# Fitting a helical minibinder to the strands of a PPC domain

The site on this PPC domain-containing protein poses a mixed chemical problem. Its strands expose nonpolar side chains among acidic, basic and hydroxyl groups, so a binder has to cover the greasy patches without burying polar groups that lack partners. The starting design is a 67-residue minibinder that meets the site with helices 2 and 3.

Target sequence: MREVELGDGDRRVLVVVVDKGEDAVAAVNEVAQRHDIRGARVTAVGGFASADLGYFEREKRDYRTIPVREQVEVLSLLGDIAENEGKPALHVHAVLGRRDGSTVGGHLLHGEVWPTLEVIISEVGASLAKRVDQETGLALLAGTTAP

Starting binder: SSEFYEEARKLMEAYVDEIENNGFDDDEEFDANTELYKKLKKLSKEYGENLSLEEIVQLFWSYKRSR

Predicted structure:
């Protein structure tokens, strides 16, 4: 993967190109950690050779997983980066297009990039933080911390 | 620990072998995949690794690539 950084301070924009064979979630987390990104929005388009999606089941308070074992178009990848227990954490959902034009979507757990993923990371001008929500047990976006 | 990763590899191998040898429909595969990740998460906690779901999925992906 390779990235270009634009801007300065807490309003940087990173353009990240993830290479084929790399994992989308791992790659973006690595960039966020290397650049100390604590509050940003994330968007991307590209392709996956395979993926894993999650659907949070309310009654089980846990994820059902959905393996995607076919080449797909990344029609939408939207989310944020926030601090969780002192580390940047990516939270993204994706909509994936199959060969026949049908779609599947959910919480993106893993995506093997093919042939490329084009990611824009835009800092929001503040640190963002997650806190465990007692009802769900999930680390949810709770607010901002001082910049 | 090396012990965690050895036990995790056994679980992942059993899952992949089962999927390759059986004609599961999508719902059956989804259930089996979910079960694998839950077992790995529990195992990770027992060995003190405390991996997140995303890290568990990454572990499985790495296993598949090396297979």

All structures and binding changes here are computer predictions, with nothing measured at the bench. Each mutant is compared with the parent sequence, meaning the best design so far. Residues belong to the binder unless marked as the target's.

## Contacts along helices 2 and 3

The first mutant is F30→L + E54→R + V57→I + Q58→M. F30 lies against target R64, I66 and P67, E54 and V57 share target L109, and Q58 grazes target D23, A26 and H110. Predicted affinity falls steeply. The binder cannot be placed reliably, so its contacts offer no explanation.

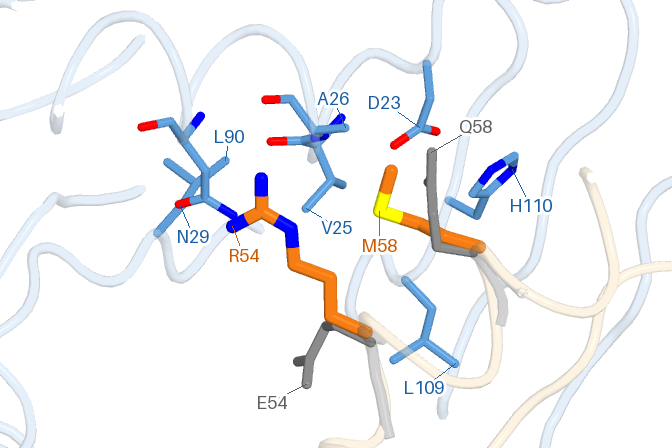
E54→R and Q58→M overlaid on the parent pose near target D23, L109 and H110, with old side chains gray, new ones orange and target residues blue. Dashes in these pictures mark polar contacts in a single prediction; the text goes by what most predictions agree on, which may be fewer bonds.

D27→G + N33→P + Y37→N + E54→T changes the residues that meet target R64, T65, D52 and L109, respectively. The mutant scores below the parent sequence, and its placement is uncertain. Glycine and proline may destabilize helix 2.

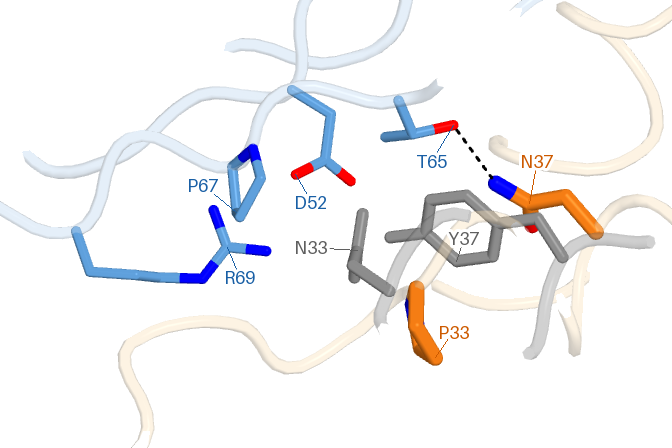
Y37→N and N33→P beside target D52, T65 and P67.

D31→E adds a methylene to an acid that forms a salt bridge with target R64. This is predicted to be very harmful, and no dependable pose emerges. Since the charge is unchanged, side-chain reach or local geometry probably matters.

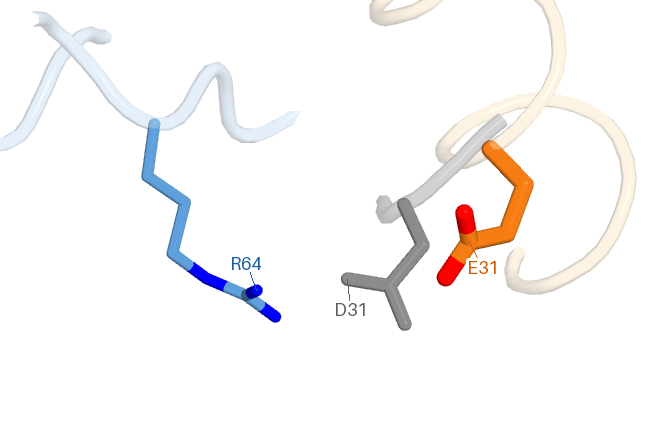
D31→E beside target R64.

In D27→A + F30→V + D31→S + N33→H, the original aspartates pair with target R64, while F30 and N33 rest on target P67. Predicted affinity falls. The new contacts are unresolved, though removing acids beside the arginine is a plausible cost.

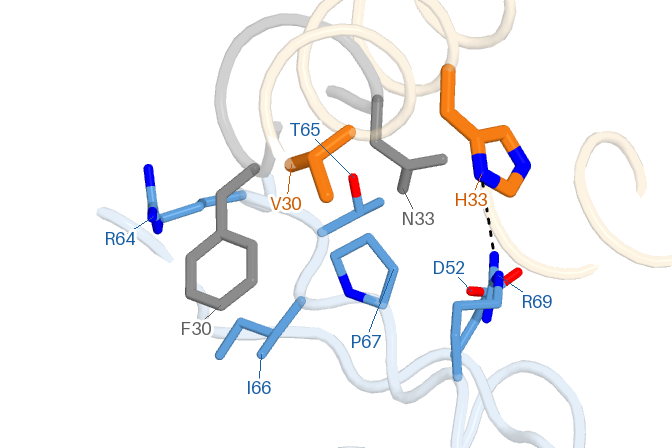
N33→H and F30→V near target R64, T65, I66 and P67.

N33→Y + T34→S + W61→Y + R65→I spans both helices. N33 and T34 hydrogen-bond to target T65, W61 leans on target H110, and R65 skims target G21. The mutant scores far below the parent sequence, with no trustworthy pose to show why.

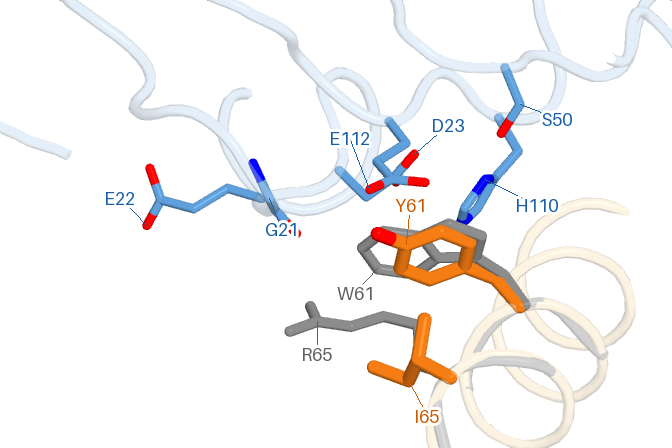
W61→Y and R65→I overlaid on the parent pose near target G21 and H110.

Y37→K + L53→K replaces a tyrosine that hydrogen-bonds to target D52 and a leucine seated on target Y63 and L109. Predicted affinity falls sharply. The binding geometry is unclear, but a charged lysine would likely suit that nonpolar patch poorly.

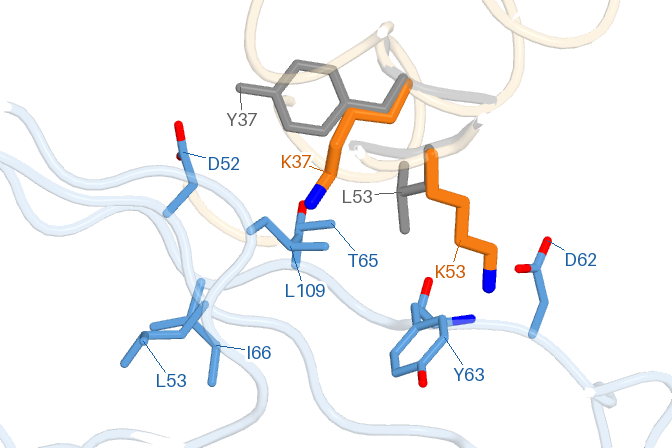
Y37→K and L53→K overlaid on the parent pose near target D52, Y63 and L109.

N33→D + K64→R alters an amide that hydrogen-bonds to target T65 and a lysine near the like charge of target R69. The pair is predicted to be strongly harmful, leaving the pose undetermined. Aspartate cannot donate a side-chain hydrogen bond as asparagine can, and arginine keeps the positive charge, so either may contribute.

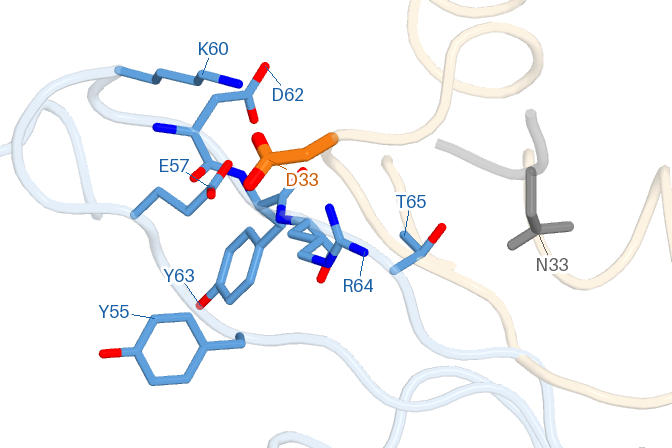
N33→D overlaid on the parent pose, with target Y63, R64 and T65.

E29→I exchanges a glutamate lying against target P67 for a branched hydrocarbon. The mutant scores far below the parent sequence and finds no convincing placement. This position may need an acid near the target's arginines, or a residue better suited to a helix.

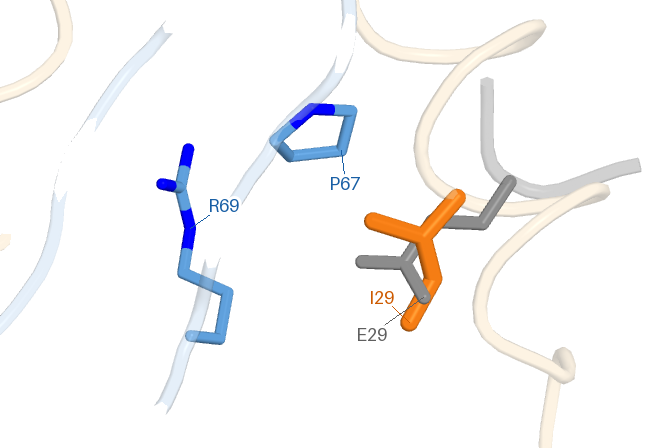
E29→I overlaid on the parent pose near target P67 and R69.

Next is D31→Q + T34→Y + K38→E + R65→E. D31 pairs with target R64, T34 hydrogen-bonds to the backbone of target T65, K38 sits near target K60, and R65 brushes target G21. Predicted affinity falls a long way. Without a reliable pose, a lost salt bridge and crowding by tyrosine remain conjectures.

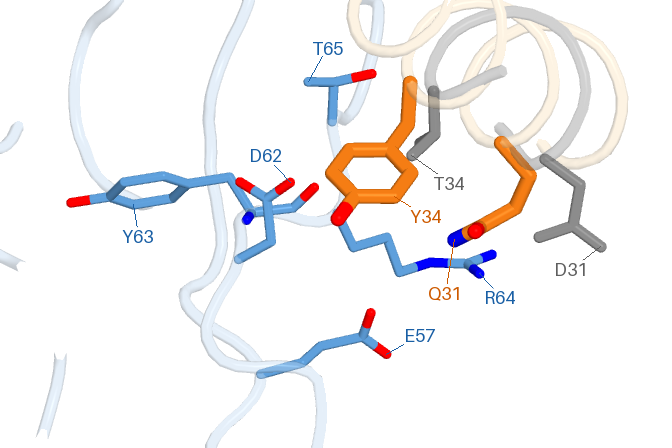
T34→Y and D31→Q overlaid on the parent pose near target R64 and T65.

F30→Y + F60→T + W61→H + R65→Q changes the rings covering target P67 (F30) and H110 (W61), along with glancing contacts to target R69 and G21. The set is predicted to be harmful. Its pose is too uncertain to reveal a cause.

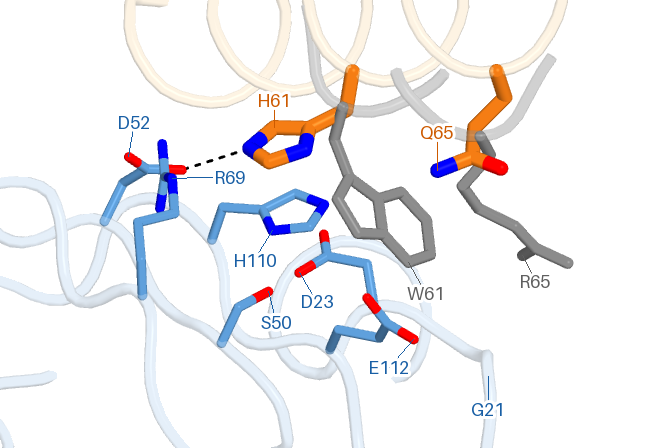
W61→H and R65→Q near target G21, D52, R69 and H110.

In L53→P + Q58→E + F60→M + R65→Q, only L53 starts with substantial contacts, on target Y63 and L109. The combination is predicted to be harmless but brings no clear gain, so the starting design remains the parent sequence. P53 keeps target Y63, and E58 hydrogen-bonds to target H110 while approaching the like charge of target D23. Helix 2 gains contacts with target D62 and loses some with target R64 and P67, so the changes may cancel.

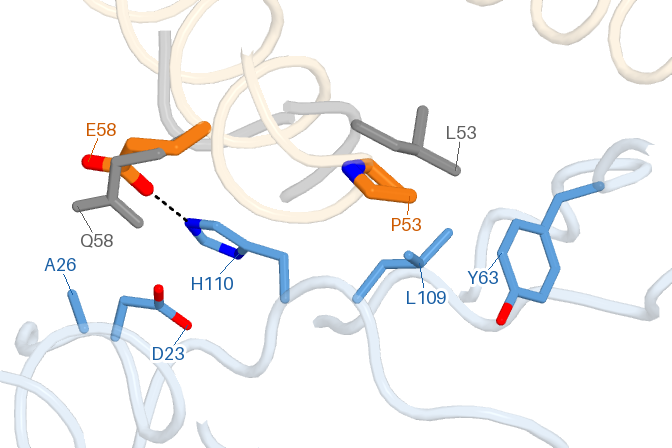
Q58→E and L53→P near target D23, Y63, L109 and H110.

## The charged residues around target R64

F30→E puts an acid in place of the ring lying on target R64, I66 and P67. Predicted affinity rises, and the mutant becomes the parent sequence. E30 forms a salt bridge with target R64, while D27 loses its own. Glutamate probably fits because its carboxylate complements the arginine while the side chain still lies against target I66 and P67.

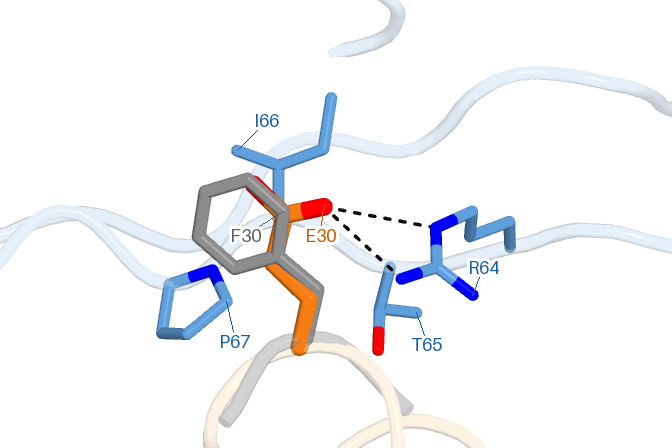
F30→E beside target R64, T65, I66 and P67.

K38→R + R65→K swaps basic residues. In the current parent sequence, K38 has no stable partner and R65 only grazes target H110. The pair is predicted to be helpful, and both edits carry forward. R38 forms salt bridges with target E57 and D62 and hydrogen-bonds to the backbone of target Y63, despite the nearby target K60. K65 makes no lasting contact. The broad guanidinium group of R38 may explain the gain, although neither edit is tested alone.

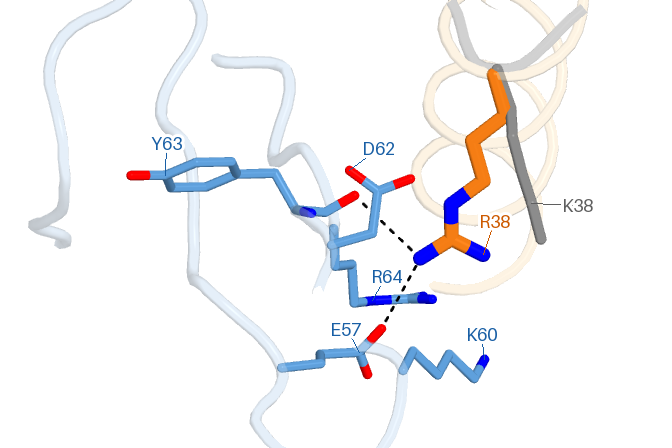
K38→R among target E57, K60, D62, Y63 and R64.

## The surface around target Y63 and T65

N33→R + L53→F + E54→D + K64→T follows. N33 hydrogen-bonds to target T65, L53 covers target Y63 and L109, E54 hydrogen-bonds to target H107, and K64 lies near target R69. The mutant scores far below the parent sequence. The binder shifts: F53 and D54 retain similar contacts, but R33 sits near the like charge of target R69, and E30 leaves target R64 for R69. A disturbed helix 2 is a likely cause.

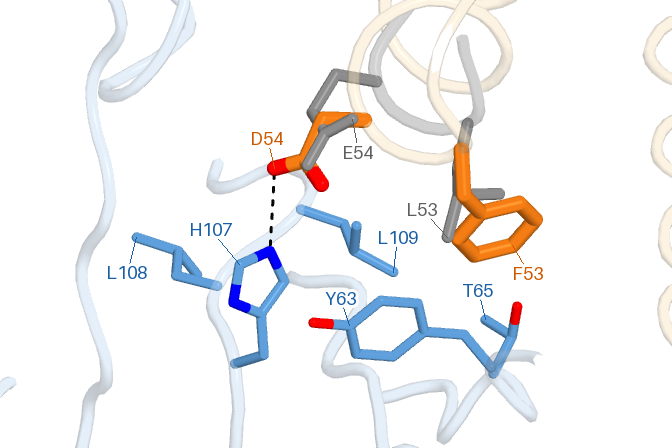
L53→F and E54→D near target Y63, H107 and L109.

E30→Y + Y37→F + R38→P + K41→R alters a polar network. E30 pairs with target R64, Y37 hydrogen-bonds to target D52, and R38 and K41 both pair with target D62. Predicted affinity falls heavily. In the shifted pose, R41 keeps its salt bridge, but the other edited residues lose steady contact. Lost charge pairing and a proline within helix 2 could both contribute.

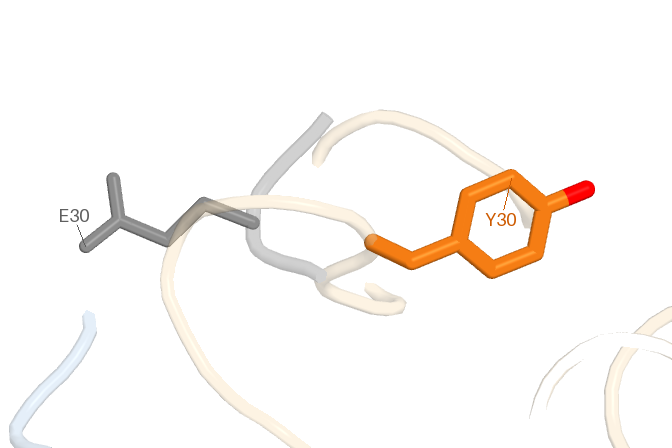
E30→Y with the old binder overlaid on the new pose, where no target residue is near enough to draw.

In N33→S + L36→F + I56→L + S62→A, only N33 starts with steady contacts, to target T65 and P67. The mutant scores above the parent sequence, and all its edits are kept. S33 preserves those contacts with a smaller side chain, while the other new residues stay off the target. E30 now rests against target R64 and L53 against target T65, although T34 and Y37 each give up a hydrogen bond. Closer seating or better packing within the binder may be responsible, but no edit can be singled out.

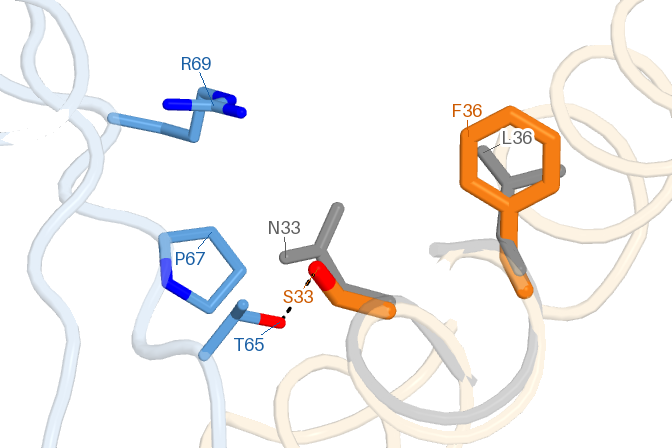
N33→S and L36→F with target T65, P67 and R69.

## The whole interface

This last mutant is the best design and scores far above the start, with a confidently predicted interface. It carries F30→E + N33→S + L36→F + K38→R + I56→L + S62→A + R65→K.

Final binder: SSEFYEEARKLMEAYVDEIENNGFDDDEEEDASTEFYRKLKKLSKEYGENLSLEELVQLFWAYKKSR

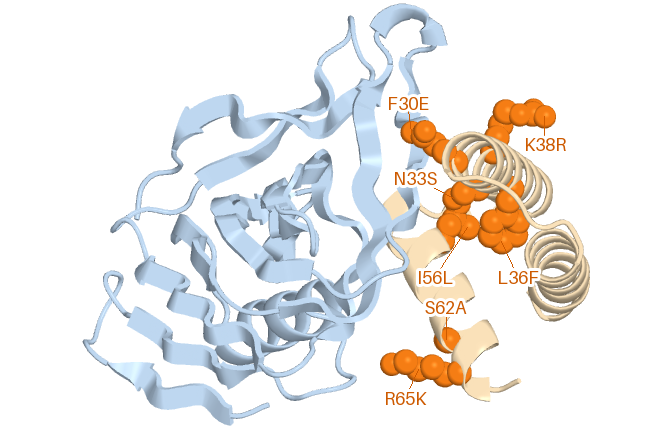
The final complex, with the target pale blue, the binder pale orange and side chains that differ from the start as orange spheres.

On helix 2, the predictions favor acids facing target R64, specifically glutamate at 30 and the shorter aspartate at 31, with E29 against target P67. Small hydroxyl side chains at 33 and 34 hydrogen-bond to target T65, Y37 covers it, and K41 pairs with target D62. Arginine at 38 accompanies a gain, though its salt bridges are not among the final contacts.

On helix 3, the favored design places nonpolar L53 and V57 on target L109. Around them, E54 and Q58 hydrogen-bond to target H107 and D23, respectively, and the large W61 ring lies against target D52, R69 and H110.

The predictions argue most directly against lengthening D31 or putting isoleucine at 29. More tentatively, because the evidence comes from combined edits, they disfavor bulky residues at 33 and 34, lysines at 37 and 53, and proline within helix 2.